The starting design was an 89-residue helical minibinder, modelled against an effector binding domain-containing protein from Weissella cibaria.

Target sequence: MAYTIKNMEVFTVLGIGTQLIAEQNENFYAEIARQKGAHVSNSQNALARLTKNANSDETYYVNEAVNGEMWYYVGVASDDAAASDVREIVFPAGKYLVISDQADSRAALSGQLEGQAFGQVLPNLDDFAYVGGPNAVVIKNNQSNQITGEIIIPVVAK

Starting binder sequence: GLSLYSQFKKVALKVYRENKDEKFKRSDEARFLVKKLEKLFANADKPMTKKSFEAFTANGQLIAILMGFADKEDRKKLRKLMKKIEKMN

Modelled complex:
Amino acid sequence: MAYTIKNMEVFTVLGIGTQLIAEQNENFYAEIARQKGAHVSNSQNALARLTKNANSDETYYVNEAVNGEMWYYVGVASDDAAASDVREIVFPAGKYLVISDQADSRAALSGQLEGQAFGQVLPNLDDFAYVGGPNAVVIKNNQSNQITGEIIIPVVAK
Amino acid sequence: GLSLYSQFKKVALKVYRENKDEKFKRSDEARFLVKKLEKLFANADKPMTKKSFEAFTANGQLIAILMGFADKEDRKKLRKLMKKIEKMN
Repeated sequence: MAYTIKNMEVFTVLGIGTQLIAEQNENFYAEIARQKGAHVSNSQNALARLTKNANSDETYYVNEAVNGEMWYYVGVASDDAAASDVREIVFPAGKYLVISDQADSRAALSGQLEGQAFGQVLPNLDDFAYVGGPNAVVIKNNQSNQITGEIIIPVVAK
Repeated sequence: GLSLYSQFKKVALKVYRENKDEKFKRSDEARFLVKKLEKLFANADKPMTKKSFEAFTANGQLIAILMGFADKEDRKKLRKLMKKIEKMN
């Protein structure tokens, strides 16, 4: 499985969030994927407003735990102050695990990248560890029928 | 002896005990792991079943965090146990 370790500067994502609530059973990933898909659909109008002043045309799909609960955000990188319905998610400066891939849909790409990172690469990585912090699938400009993106996950040296 | 599932539980709980006072309190993702591990402690006398193992390991972010806090020896043990369980099935 191909990955890179990249040094990144601090940046902020302005995101629209929802709490993810699912039982940890054999259907966990399917139920989480369903909730994430619903949130993306429900967020399109708010996301369009955020993209007007975004630092790039990339969309960030962020996993973050808040007070020990799972949250999922759809947003953009921005230096603007957040409105009351928007969360500022700070991605700290440091090392990030980065995996790139492409797929026919946003949902498929997100599932592939998250599965590769959390299911395959991180559990078998000895030199770096994920010990917390927000992580994101980042989707760049679409080309034809392929959606290209990457997952970025903050890591620390072991 | 202990089943492979119960051996996994034992190592996961060792990682919890070694990290609960300092490292797990430093991130909300680690607190999520702690909540799941505390449920295992609440049932400490109960052997881990296949169903419980599958429920616990279904969350890849949880497993990545567990492996991130485990020392080198415990990571090796956890990987070997998960591989043996995969082959058993």

The binder's second helix lay against the target's Ala65, Val66 and Met70 and the loop from Val131 to Gly133. Its fourth helix reached the target's Tyr29, Phe118, Leu122, Pro123, Tyr130 and Val131, while arginines on its fifth helix formed salt bridges with the target's Asp126. All structures here were computed, so every effect on binding is a prediction and not a measurement. Each round mutated the best design so far, called the baseline.

## Round 1: Ala64 to Tyr

The binder's Ala64, in the fourth helix, rested against the target's Leu122. With Ala64 mutated to Tyr, predicted affinity fell far below the baseline's, and the mutation was dropped. The variant could not be placed reliably on the target. A methyl group can sit where two surfaces come close, and a phenol ring probably needed more room than this spot offered.

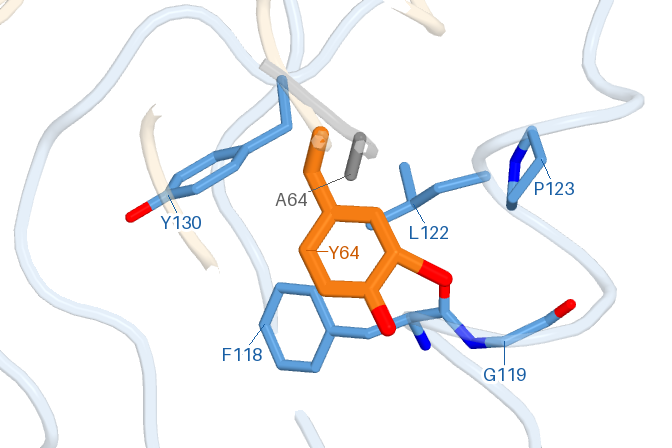
Ala64 to Tyr near the target's Phe118, Leu122, Pro123 and Tyr130, with the old side chain gray, the new one orange and target residues blue. These views use one predicted model apiece and draw its polar contacts as dashes; some don't hold up in repeat predictions, and the text doesn't count them.

## Round 2: Lys36 to Tyr

Lys36, in the binder's second helix, touched the target's Gln24. The Tyr variant was predicted to bind much worse, so Lys stayed. Again no trustworthy binding arrangement emerged. A flexible, charged chain may suit this polar loop residue better than a rigid ring, though the contacts did not establish the cause.

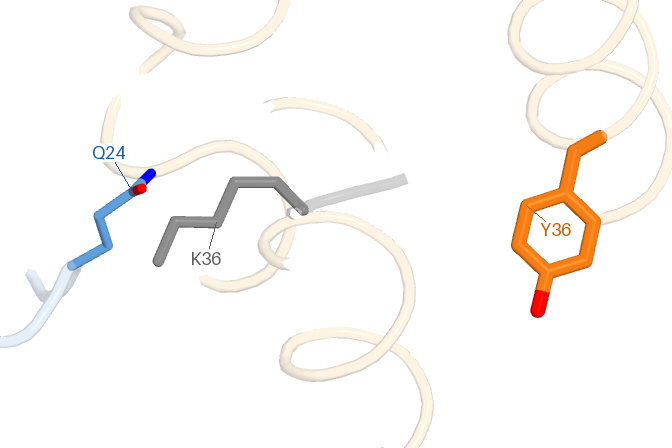
Lys36 to Tyr beside the target's Gln24, with the variant laid onto the baseline's pose.

## Round 3: Ala58 to Val

Ala58, in the binder's third helix, only grazed the target's Asn25, Phe28 and Tyr29. Computed binding strength for the Val variant was higher, and it became the baseline. Val58 nestled against the target's Gln24 and Phe28, and its backbone hydrogen-bonded to Tyr29. The binder's neighbouring Asn59 also gained a hydrogen bond to Gln24. The branched hydrophobic side chain probably filled space that Ala had left empty.

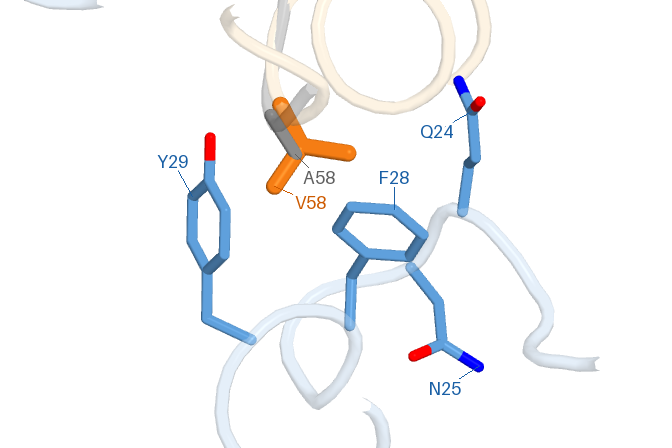
Ala58 to Val among the target's Gln24, Asn25, Phe28 and Tyr29.

## Round 4: Arg26 to Glu, Phe32 to Ile, Ala55 to Gln, Gln61 to Glu

In the binder, Arg26 brushed the target's Val131, Phe32 lay on Met70, the Ala55 backbone hydrogen-bonded to Gln24, and Gln61 touched Phe118. With these positions changed to Glu, Ile, Gln and Glu respectively, the modelled interaction gained strength, and all four mutations were carried forward.

Glu61 kept the Phe118 contact, lay against the target's Tyr130, and hydrogen-bonded to Tyr130 and Asn135. Ile32 met the target's Ala65 and Gly68, while Glu26 and Gln55 made little contact. The target's Gln24 now hydrogen-bonded to the binder's Lys36 instead of Asn59. The carboxylate of Glu61, a good acceptor, may have helped, but no single mutation could be credited.

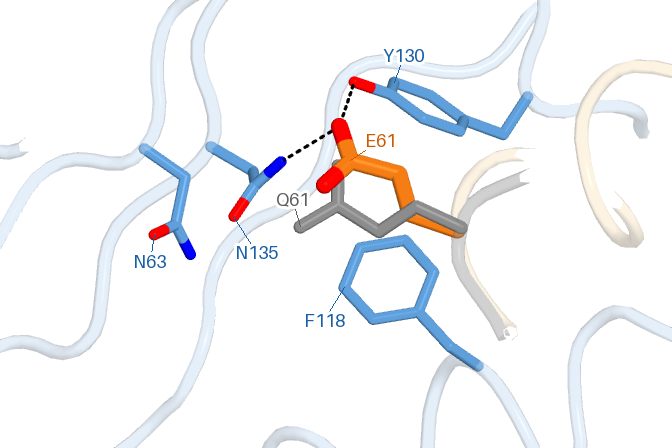
Gln61 to Glu with the target's Asn63, Phe118, Tyr130 and Asn135.

## Round 5: Ser27 to Asp, Glu29 to Gln, Ala30 to Gln, Arg79 to Glu

The binder's Ser27 hydrogen-bonded to the target backbone at Val131, as Glu29 did at Ala65 and Gly133. Ala30 skimmed Val131, and Arg79 bonded to the Pro123 backbone and paired with Asp126. With all four mutations in place, the target was predicted to be engaged far less well, and none was kept.

The model found no dependable pose. Glu79 would put a negative charge near the target's Asp126, and the changes at 27 and 29 could disturb the backbone hydrogen bonds, but these possibilities could not be separated.

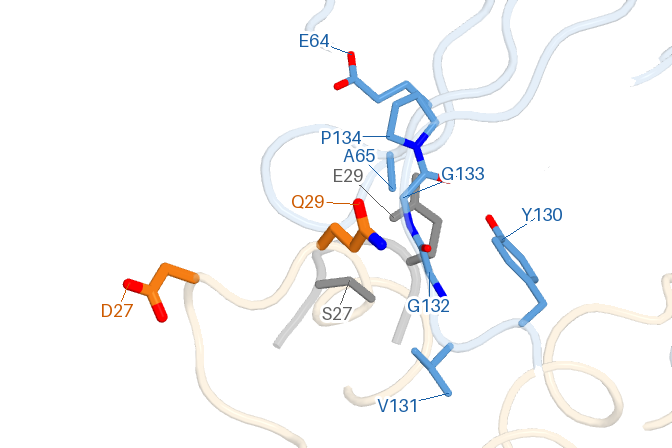
Glu29 to Gln and Ser27 to Asp near the target's Ala65 and Tyr130 to Pro134, with the variant laid onto the baseline's pose.

## Round 6: Gly68 to Ala

The binder's Gly68, in the fourth helix, hydrogen-bonded through its backbone to the target's Lys158. Expected affinity dropped sharply with Ala there, so Gly remained. The hydrogen bond vanished, leaving only faint contact with the target's Ala129, Tyr130, Val131 and Lys158. Glycine permits close approach and unusual backbone angles, and even a methyl group may have interfered with either.

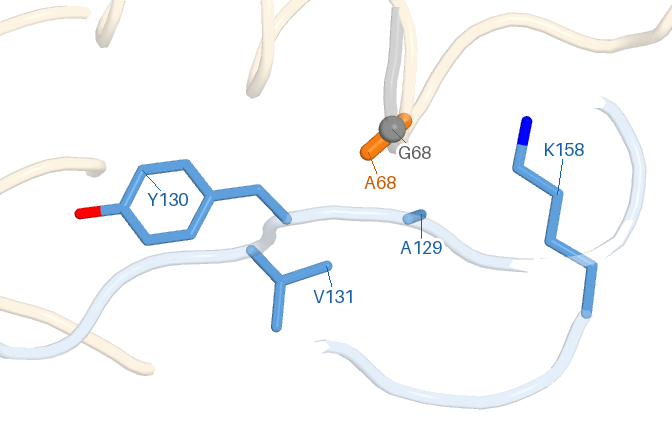
Gly68 to Ala near the target's Ala129, Tyr130, Val131 and Lys158.

## Round 7: Val58 to His

The binder's Val58 sat against the target's Gln24 and Phe28, with its backbone bonded to Tyr29. The His variant was modelled as binding much worse and was set aside. His58 lost those contacts and only brushed the target's Asn25 and Glu26, while the binder's Ile65 came away from Val131. The larger, more polar ring probably fitted poorly in a space suited to a compact hydrophobic group.

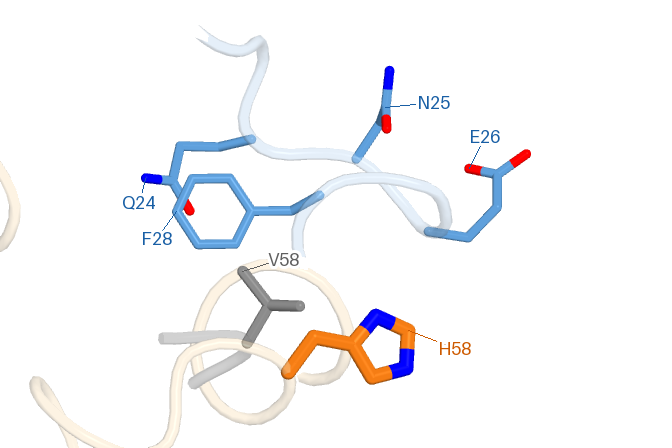
Val58 to His with the target's Gln24, Asn25, Glu26 and Phe28.

## Round 8: Glu29 to Asp, Ser52 to Glu, Val58 to Ser, Glu61 to Gln

The binder's Glu29 bonded to the target backbone at Ala65 and Gly133, Val58 lay against Gln24 and Phe28, and Glu61 bonded to Tyr130 and Asn135. Ser52 had no lasting target contact. Predicted binding strength for the combined variant was far lower, and the baseline stood.

The shorter Asp29 kept the Gly133 bond and gained one to Tyr130, but lost the one to Ala65. Ser58 hardly reached the target, Gln61 lost the Asn135 bond, and Glu52 stayed clear. Conservative-looking swaps can remove reach or hydrophobic bulk, though which loss mattered most was unresolved.

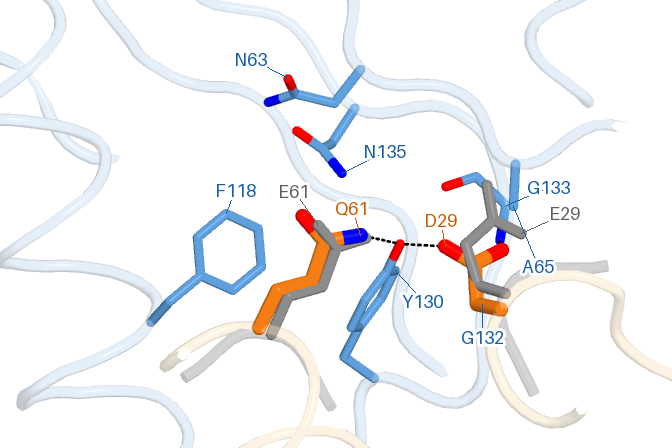
Glu29 to Asp and Glu61 to Gln with the target's Ala65, Phe118, Tyr130, Gly132, Gly133 and Asn135.

## Round 9: Lys23 to Met

Lys23, in the binder's first helix, had no persistent contact with the target. Mutating it to Met strengthened the computed interaction, and the variant became the baseline. Met23 also stayed off the target, but the binder's Glu26 now rested on Val131. The effect may have been indirect, through the seating of the first helix, and the contacts did not fully explain it.

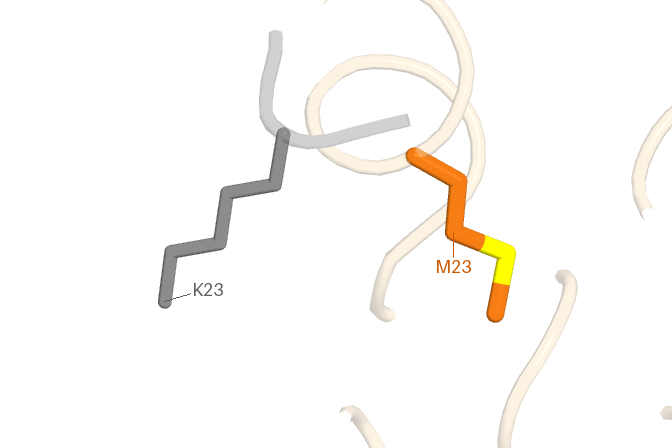
Lys23 to Met, with no target residue close enough to be drawn.

## Round 10: Glu26 to Lys

The binder's Glu26 leaned on the target's Val131. With Lys in its place, the target was predicted to be engaged about as well, and Glu was retained. Lys26 made the same contact. Since valine is uncharged, the contact probably relied on the aliphatic stem that both side chains share.

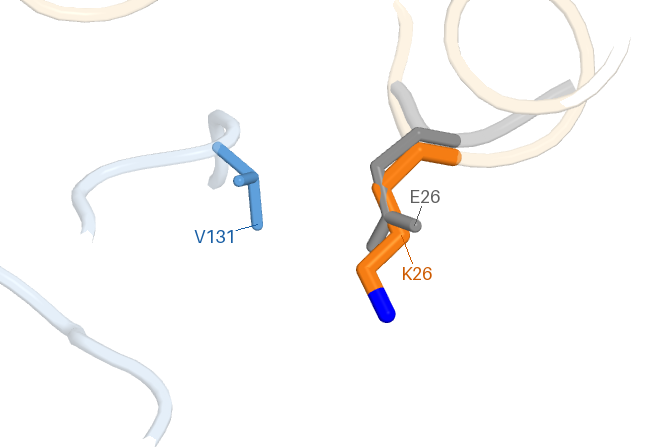
Glu26 to Lys beside the target's Val131.

## Round 11: Asp28 to Ile, Ala30 to Met, Glu61 to Asp, Gly68 to Ser

The binder's Asp28 touched the target's Ala65 and Val66, Ala30 grazed Val131, Glu61 met Phe118 and bonded to Tyr130, and Gly68 bonded to Lys158. Predicted affinity decreased steeply after these mutations, and all were discarded. No reliable pose was obtained. Adding a side chain at 68 had already been costly in round 6, but the other changes may also have contributed.

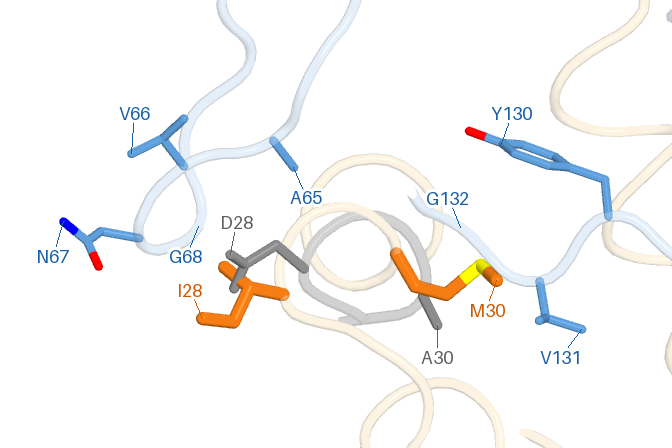
Asp28 to Ile and Ala30 to Met near the target's Ala65 to Gly68 and Tyr130 to Gly132.

## Round 12: Glu29 to Arg, Asn59 to Leu, Glu61 to Leu, Phe69 to Val

The binder's Glu29 held the target backbone at Ala65 and Gly133, Asn59 touched Phe28, Glu61 met Phe118 and Tyr130, and Phe69 lay on Val131. This variant was expected to bind far worse and was not kept. Its placement on the target was uncertain. Arg cannot accept hydrogen bonds as Glu does, and Val lacks the reach of Phe, but neither explanation was isolated.

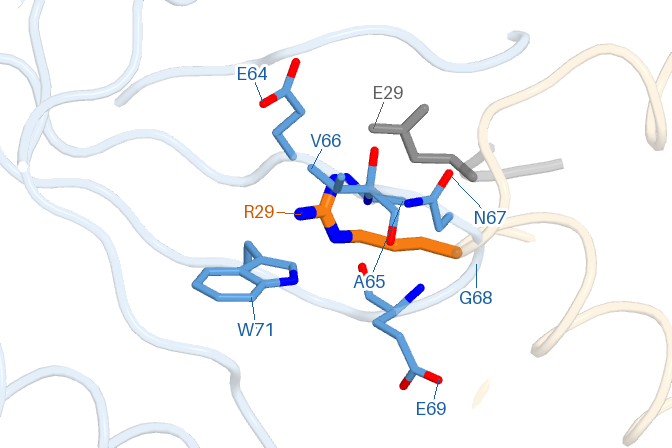
Glu29 to Arg near the target's Glu64 to Glu69 and Trp71, with the variant laid onto the baseline's pose.

## Round 13: Ala30 to Val, Glu61 to Ser, Ile65 to Val, Arg75 to Trp

The binder's Ala30 skimmed the target's Val131, Glu61 met Phe118 and Tyr130, and Ile65 spanned Tyr130 and Val131. Arg75 paired with Asp126, close to the positively charged Lys158. Modelled binding strength for the variant was much lower, leaving the baseline unchanged.

Ser61 lost Tyr130, Val65 lost Val131, and Val30 added little. Trp75 lay along the target's Asn124 to Asp126 but could form no salt bridge. Hydrogen bonds from the binder's Gly68 and Arg79 to Lys158 and Pro123 also disappeared. The new aromatic contact apparently did not make up for the combined losses.

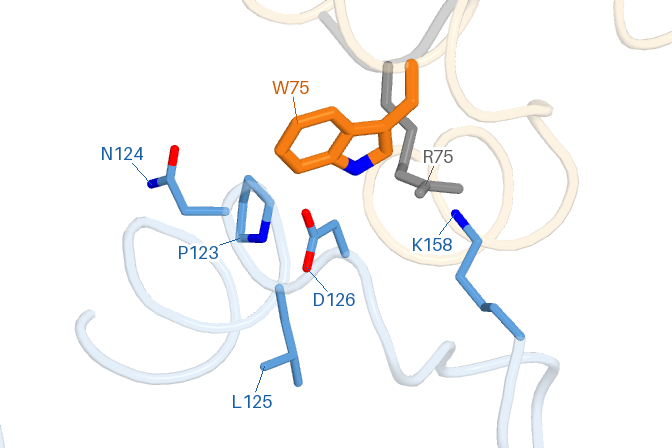
Arg75 to Trp with the target's Pro123, Asn124, Leu125, Asp126 and Lys158.

## Round 14: Phe69 to Met

Phe69, in the binder's fourth helix, lay on the target's Val131. The Met variant lost a great deal of predicted strength, so Phe stayed. Met69 made no stable target contact. New contacts appeared elsewhere, but the binder's Val58 left Phe28, and its Lys36 and Glu61 lost their hydrogen bonds. The rigid ring may have helped seat the whole binder, something hydrophobicity alone did not achieve.

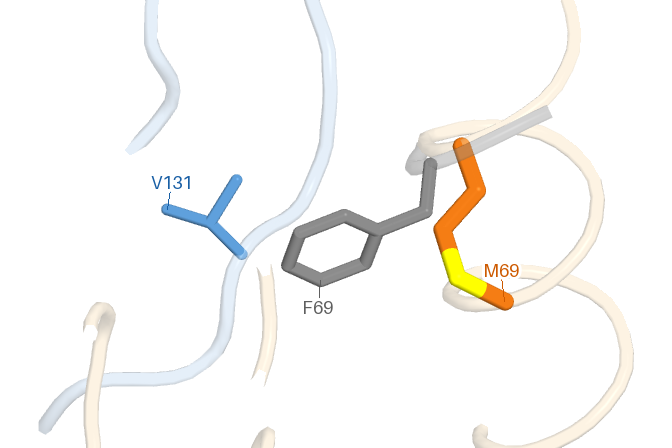
Phe69 to Met beside the target's Val131.

## Round 15: Glu61 to Phe

The binder's Glu61 touched the target's Phe118 and Tyr130 and hydrogen-bonded to the latter. With Phe in place, predicted engagement was about the same, and Glu was retained. Phe61 lay against the target's Met70, Phe118 and Tyr130, with smaller gains and losses elsewhere. Hydrophobic contact plausibly compensated for the missing hydrogen bond.

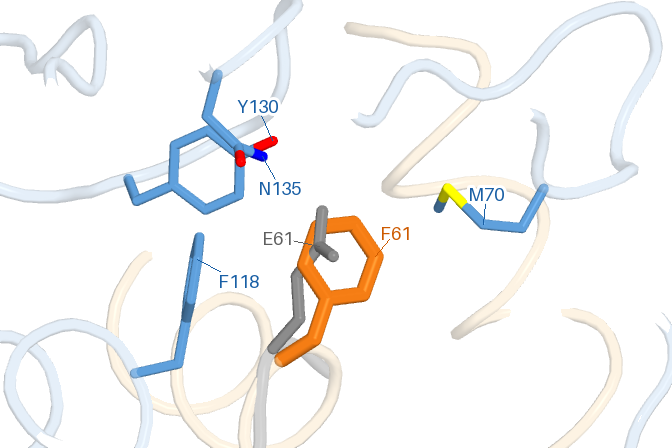
Glu61 to Phe among the target's Met70, Phe118, Tyr130 and Asn135.

## The resulting design

The best design came from round 9. It carried Lys23 to Met, Arg26 to Glu, Phe32 to Ile, Ala55 to Gln, Ala58 to Val and Gln61 to Glu. It was predicted to bind far better than the start, with a confidently modelled interface.

Final binder sequence: GLSLYSQFKKVALKVYRENKDEMFKESDEARILVKKLEKLFANADKPMTKKSFEQFTVNGELIAILMGFADKEDRKKLRKLMKKIEKMN

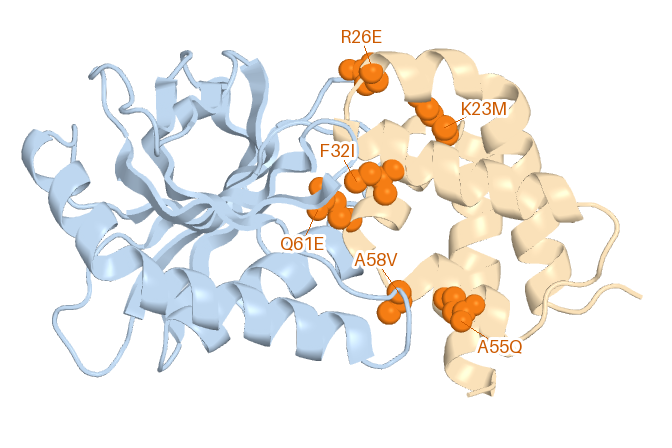
The final complex, with the target pale blue, the binder pale orange and side chains that differ from the start as orange spheres.

The predictions favored hydrophobic side chains of matching shape: the binder's Val58 against the target's Phe28, Ile65 across Tyr130 and Val131, and Phe69 on Val131. They favored staying small at Ala64, facing Leu122, and at Gly68, facing Lys158. The binder's position 61 accepted Glu or Phe, both long enough to reach Phe118 and Tyr130. Position 26 tolerated either charge, and Met was preferred to Lys at 23, outside the interface.

The favored designs also kept the binder's Ser27 and Glu29 bonded to the target backbone, and Arg75 and Arg79 paired with Asp126, although these were changed only alongside other mutations. The clearest things to avoid, by these predictions, were Tyr at 36 or 64, His at 58, a side chain at 68, and loss of the ring at 69.